Side chains at a nanobody interface with Cullin-associated NEDD8-dissociated protein 1

The starting design is a 114-residue nanobody modelled against a mostly helical surface of Cullin-associated NEDD8-dissociated protein 1 from flowering plants (Mesangiospermae). The target sequence may represent a single domain.

Target: MSLPDHYDVKMPCHLILSKLADKCPSAVLAVLDSLVDPLQKTINFKPKQDAVKQEVDRNEDMIRSALRAIASLNRISGGDCSHKFKNLMTEISRSPALSEKYYSIRNE

Starting design: QVQLQESGGGLVQAGGSLRLSCAASGSSFSPVGMGWYRQAPGKQREFVAISLGDLTLYAGSVKGRFTISRDNAKNTVYLQMNSLEPEDTAVYYCNVFIGITEYWGQGTQVTVSA

Folding the sequences together gives this model.
């Protein structure tokens, strides 16, 4: 298990993707479907039962960075988006924990 | 200090090909993202392509003609530009992310003649 490498690579990718959504929305939208599965896996990842506080906190940061990227994708899609991305948004809306984090991030 | 070494620009006839390179040095950390922007005279700098983790993105105007690739051992990004058109004439800038910090090259001129 390589948590530092995992967080050191994936979290910057989410933040950079949020930035690219602003700079080049059409390029990002062209690959929207390919982004869904990795983002879905990230927001649903659960640390092992015996994970220490540091691992739990880093996973929480990872989920939040993924939700920030998802919020940027939703904003630039304008609601006219693929079935695959709409299913991701529906999944978030049906989870009280994810929904609370998502709308907190979106209203920042 | 992070330094970006760009190469591969030049003059080419329409329909031709060029391969740009950009090597990043001066950091203990490997780049998260490496890519290219371009700026034609009198226009704003525009996105061309980026390799970000396992993901590649292309501007619509170059998709299918340009291919981005990386050599992670050398911290080097390449842009293979095929089927070049006069509208591709621009200064091409290397753009690199180490963490979330963004770095820019000095630019390399690409000129496509009719």

Residues are numbered sequentially along each chain, without an antibody numbering scheme. In the binder's CDR1, V32 rests against target P12, C13 and I16. In CDR2, I50 meets target L20, L52 meets C13 and I16, L55 meets L35, and L57 meets V28 and V31. Framework F47 lies on target C24 and A27. CDR3 places F97 against target I16 and I100 against P12 and L15, while E102 forms salt bridges with target K19 and K23.

All structures and outcomes here are computed rather than measured. Each mutant carries substitutions in the binder and is built from the best design so far.

1. V32->T + L57->F versus the starting design: predicted weaker. Originally V32 contacts target P12, C13 and I16, and L57 contacts target V28 and V31, but the mutant cannot be placed reliably. A hydroxyl in the first nonpolar patch or a bulky ring in the second could be responsible.

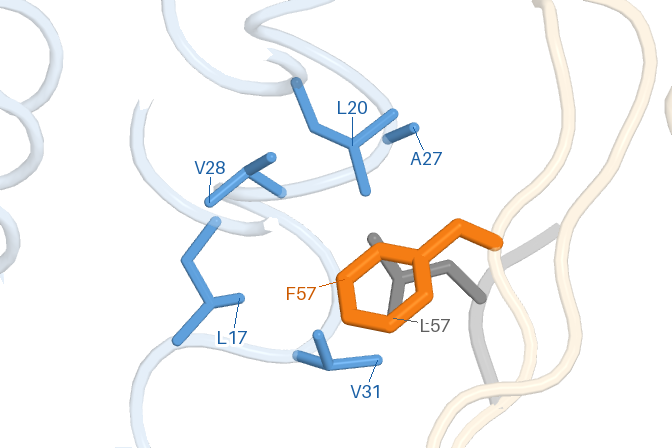
Binder L57->F, with the old side chain gray, the new one orange, and target residues including A27, V28 and V31 blue. The close-ups each come from a single predicted structure, whose polar contacts are dashed; the text counts only contacts that most of the models share.

2. Note that G53->P + F97->L is expected to weaken the complex greatly. Before substitution, G53 grazes target C13 and the F97 ring covers target I16; afterwards no dependable arrangement emerges. Proline may distort the CDR2 backbone, while leucine offers less surface than the ring.

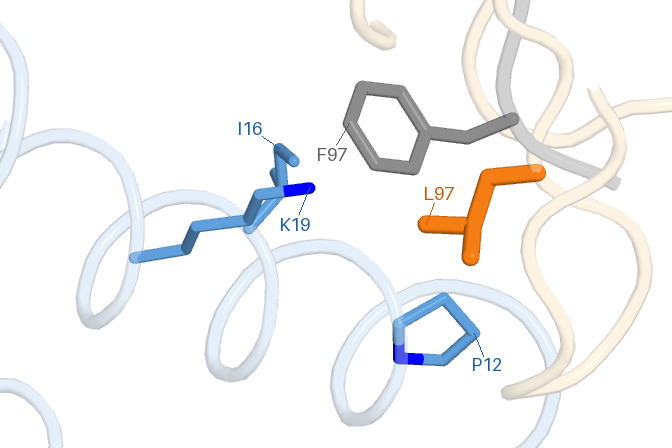
Binder F97->L with target P12, I16 and K19.

3. For L52->V + T56->L, the model expects binding to hold. V52 keeps the contacts with target C13 and I16, and L56, like the threonine before it, only brushes target V31. A smaller branched hydrophobe seems adequate at position 52, but neither substitution is carried forward.

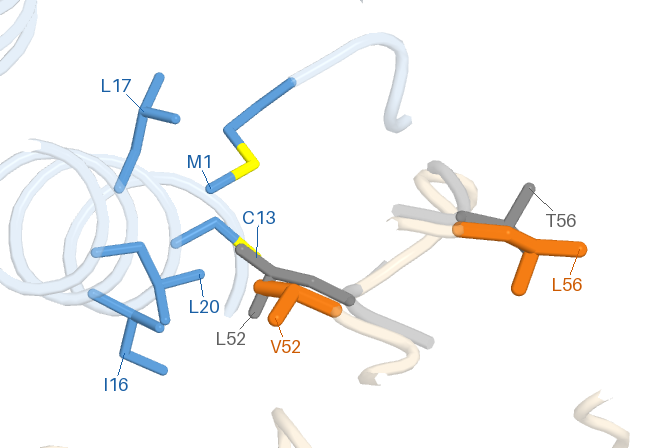
Binder L52->V + T56->L with target C13, I16, L17 and L20.

4. I50->V + L55->Y versus the best design so far: predicted much weaker. I50 ordinarily sits against target L20 and L55 against target L35, whereas the mutant's position is uncertain. Valine may leave a gap, or tyrosine may fit poorly; the pair does not separate these effects.

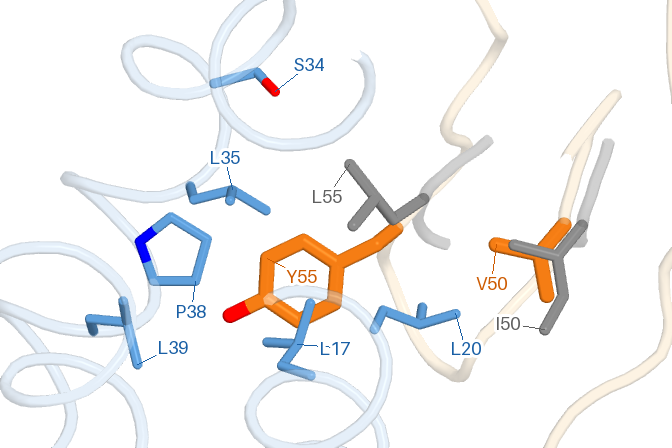
Binder I50->V + L55->Y with target L20, S34, L35 and P38.

5. L52->A + Y58->F is expected to weaken the complex. A52 retains target I16 but loses C13, and position 58 still just grazes target A27. Elsewhere, binder V32 trades target I16 for V9, F47 trades target A27 for L20, L57 gains target A27, and L55 loses target L35. Alanine may be too small to hold the surrounding packing in place, although its effect is not isolated.

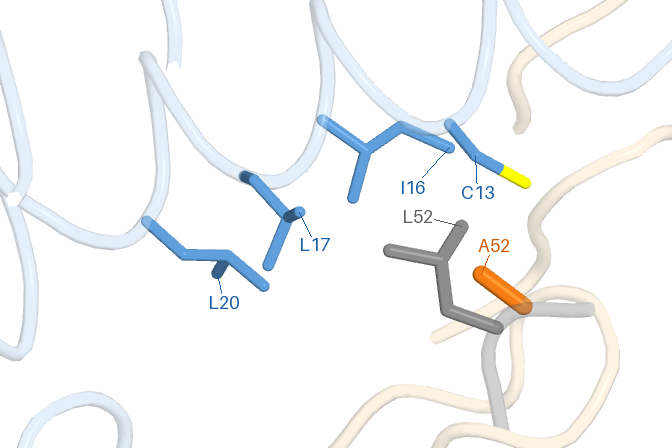
Binder L52->A with target C13, I16, L17 and L20.

6. For G53->I + G99->L, the model expects binding to fall sharply. G53 lightly touches target C13, and G99 does the same at target P12 and I16. With both enlarged, no convincing complex is found. The glycines may occupy tight spaces or allow backbone turns that bulky residues resist.

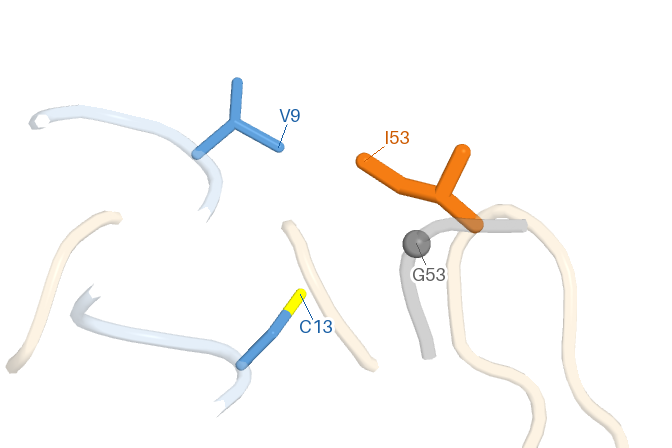
Binder G53->I with target V9 and C13.

7. F97->L + G99->E versus the best design so far: predicted much weaker. F97 lies on target I16, with G99 close to target P12 and I16, but their replacements cannot be located with confidence. Removing a ring while introducing a charge plausibly suits this nonpolar patch poorly.

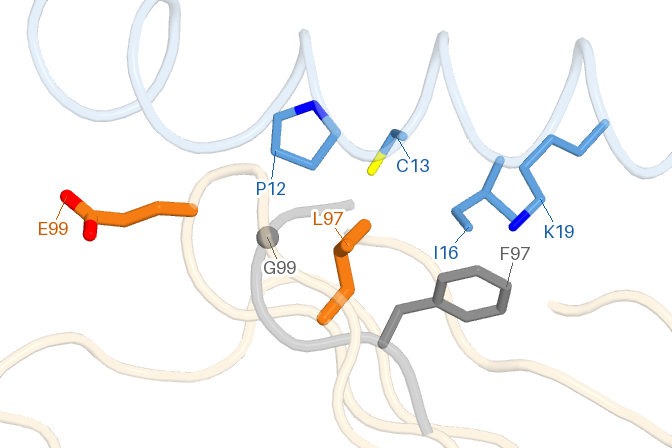
Binder F97->L + G99->E with target P12, C13, I16 and K19.

8. Note that V32->Y + I100->W is expected to weaken the complex greatly. Both original residues contact target P12, with V32 also reaching target C13 and I16, and I100 target L15. The mutant has no reliable placement, perhaps because large aromatic rings crowd a helix face that compact side chains can approach closely.

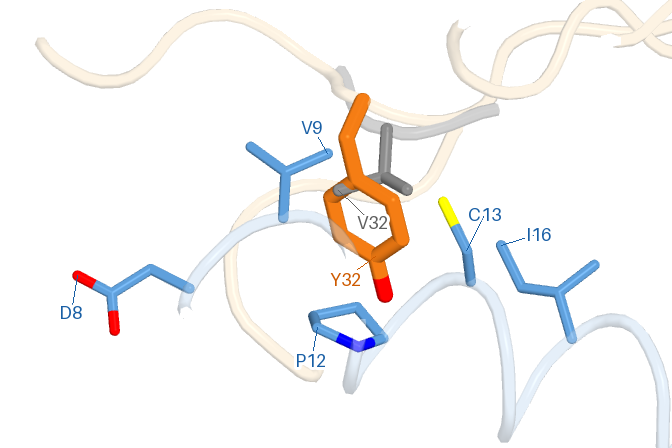
Binder V32->Y with target V9, P12, C13 and I16.

9. For I50->L + E102->D, the model expects binding to fall steeply. I50 contacts target L20 and E102 pairs with target K19 and K23, while the mutant's contacts are unresolved. Even conservative substitutions alter geometry: leucine moves a branch point, and aspartate shortens the reach of the charge. Either could matter here.

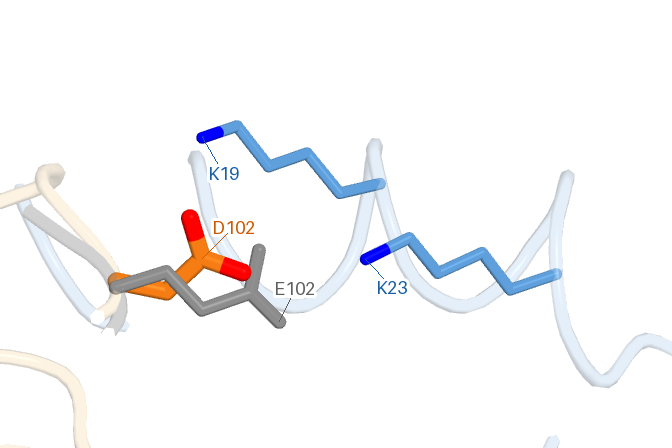
Binder E102->D with target K19 and K23.

10. I50->R + L57->I versus the best design so far: predicted much weaker. The original side chains meet target L20 and target V28 and V31, respectively, and the mutant yields no trustworthy arrangement. A long, charged arginine facing leucine is the likelier difficulty. The starting design remains the best design so far.

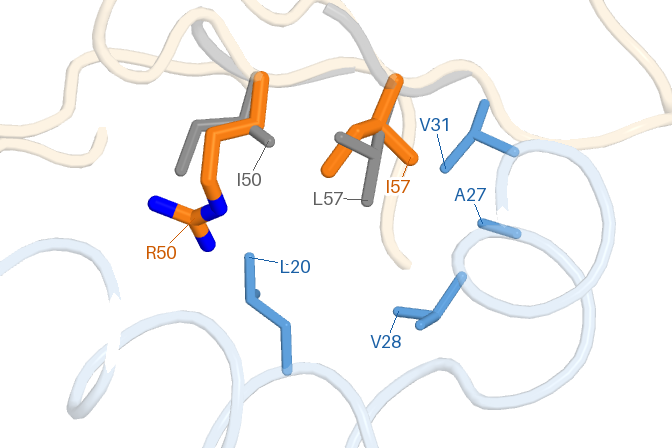
Binder I50->R + L57->I, laid onto the earlier design's pose, with target L20, A27, V28 and V31.

11. L57->I + F97->Y is expected to strengthen the complex. I57 keeps target V31 and exchanges V28 for A27, while Y97 preserves the aromatic contact with target I16. Isoleucine's branching may suit the helix, but the contacts show no role for the new hydroxyl, and neither substitution can take sole credit. The result also points to arginine as the problem in mutant 10. Both substitutions are carried forward.

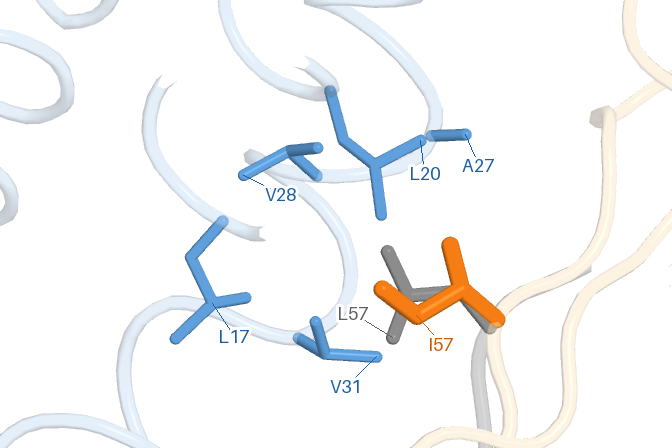
Binder L57->I with target A27, V28 and V31.

12. For D54->K + I100->T, the model expects binding to rise. D54 has no steady partner, K54 only skims target S2, and T100 keeps isoleucine's contacts with target P12 and L15. These contacts do not explain the gain. The charge reversal might help, as might a smaller, more polar residue that remains beta-branched. This mutant becomes the best design so far.

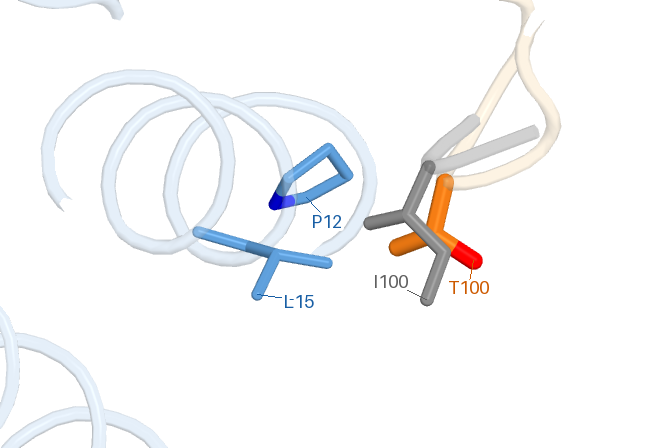
Binder I100->T with target P12 and L15.

13. S30->G + G53->A versus the best design so far: predicted about equivalent. Position 30 has no lasting target contact in either form. G53 also has none in this background, and A53 just reaches target C13. There appears to be room for a methyl group, but neither substitution is kept.

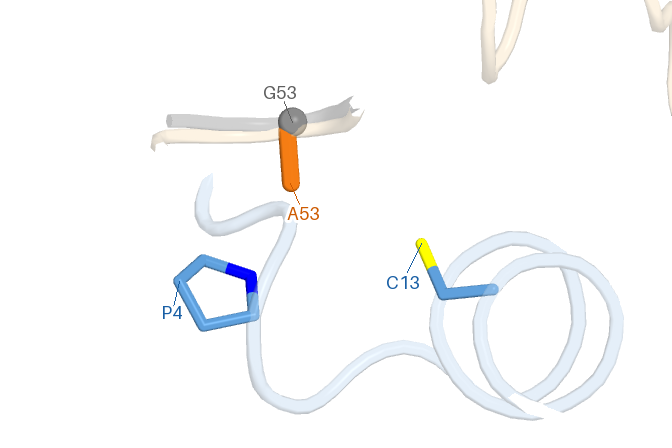
Binder G53->A with target P4 and C13.

14. Note that I50->E + Y97->K is expected to weaken the complex greatly. Charged groups replace the side chains covering target L20 and I16, and the binder can no longer be placed confidently. The likely cost is stripping water from charges against a hydrocarbon surface that cannot compensate them.

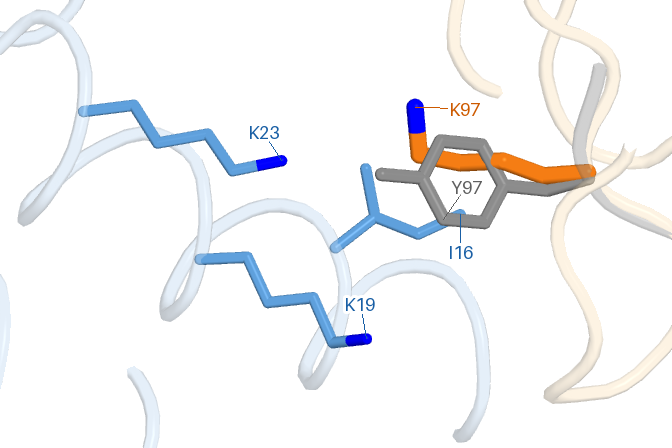
Binder Y97->K, laid onto the earlier design's pose, with target I16, K19 and K23.

15. For L55->I + Y97->E, the model expects binding to fall sharply. L55 now rests on target V31 and L35, whereas I55 only grazes L35. E97 still meets target I16, but with an acidic side chain in place of a ring. Binder I50 also loses target L20, and T100 loses target P12, suggesting that the loosening spreads beyond the substituted sites.

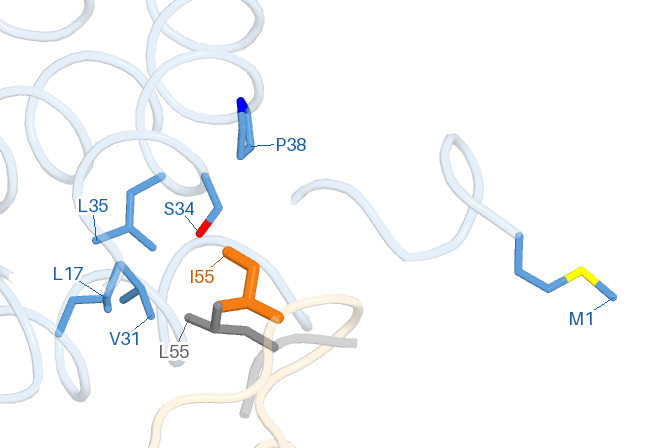
Binder L55->I with target V31, S34 and L35.

16. V32->G + L55->F versus the best design so far: predicted weaker. Valine's packing against target P12 and I16 gives way to faint contact with C13 and I16, and binder T100 loses target P12. F55 leaves target V31, keeps L35 and adds S34 and P38. The lost packing near target P12 may outweigh these new contacts, or the ring may itself be unhelpful.

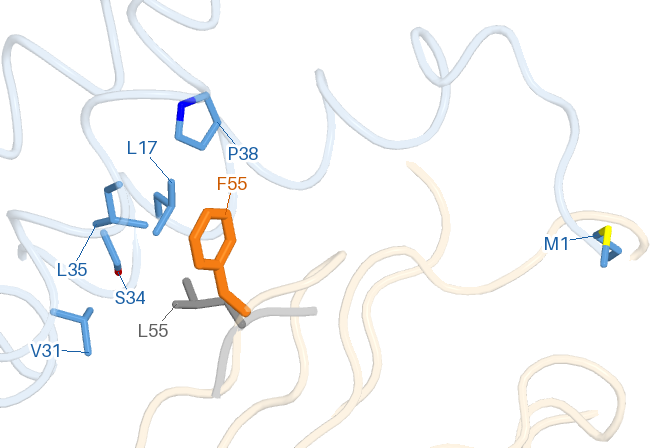
Binder L55->F with target V31, S34, L35 and P38.

17. V32->T + L52->Q is expected to weaken the complex greatly. In the best design so far, V32 covers target P12 and I16, and L52 covers target C13, I16 and L17. The mutant has no well-defined position, plausibly because both replacements bring polar groups into the same hydrophobic patch.

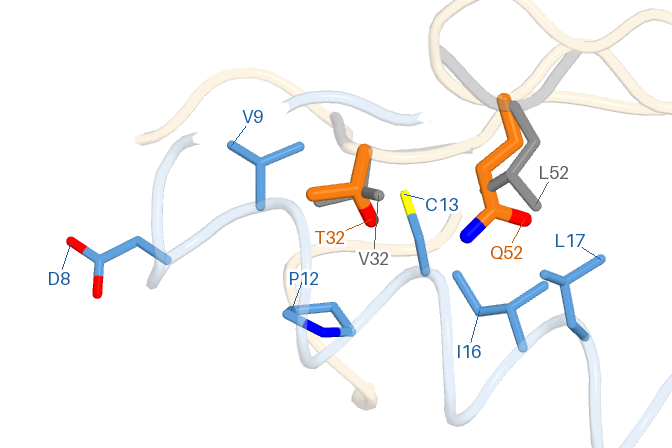
Binder V32->T + L52->Q, laid onto the earlier design's pose, with target P12, C13, I16 and L17.

18. For K54->R + I57->V, the model expects binding to fall. R54 keeps the positive charge but loses the light touch on target S2, while V57 retains target A27 and loses V31. The shorter reach of valine is a reasonable explanation, though arginine may contribute. Neither substitution is kept.

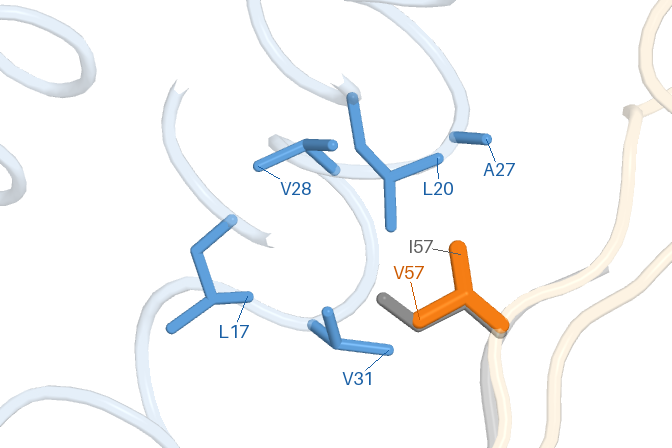
Binder I57->V with target A27, V28 and V31.

The best design overall is mutant 12, which carries D54->K + L57->I + F97->Y + I100->T. It is predicted to bind much more strongly than the starting design, with moderate confidence in the modelled interface.

Final design: QVQLQESGGGLVQAGGSLRLSCAASGSSFSPVGMGWYRQAPGKQREFVAISLGKLTIYAGSVKGRFTISRDNAKNTVYLQMNSLEPEDTAVYYCNVYIGTTEYWGQGTQVTVSA

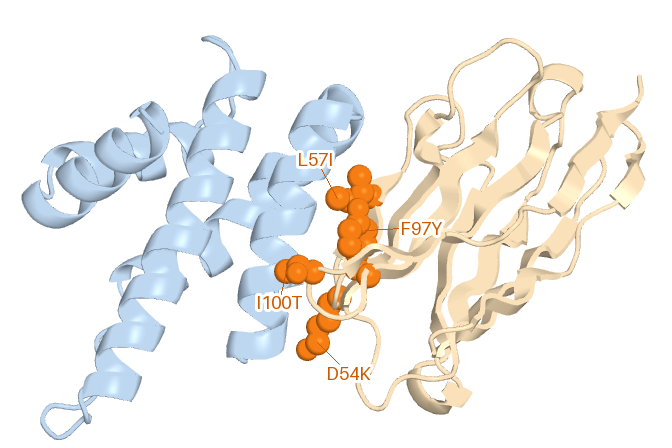
The whole final complex, with the target pale blue, the binder pale orange, and the side chains that differ from the start as orange spheres.

The predictions favor a closely fitted hydrophobic surface over the target's helices. Binder V32, L52 and Y97 converge on target I16, where the preferred combination is a compact nonpolar residue at 32, leucine or valine at 52, and an aromatic ring at 97. Binder F47 and I50 cover target L20, and every mutant that replaces I50 is predicted to be much weaker, though each also carries another substitution. Leucine at 55 and isoleucine at 57 extend the packing across target A27, V31 and L35.

Around this core, the predictions favor a beta-branched residue at binder position 100 against target P12 and L15, with threonine preferred when accompanied by lysine at 54. They also favor retaining binder E102, which forms a salt bridge with target K23, a residue that framework Y37 also contacts. Binder position 53 accepts glycine or alanine, and 99 appears best left as glycine.

The predictions disfavor charges at binder positions 50 and 97, polar replacements at 32 and 52, bulk at 32, 53 and 99, and trimming 32, 52 or 57 until contacts are lost. Because the substitutions come in pairs, these preferences for individual positions remain inferences.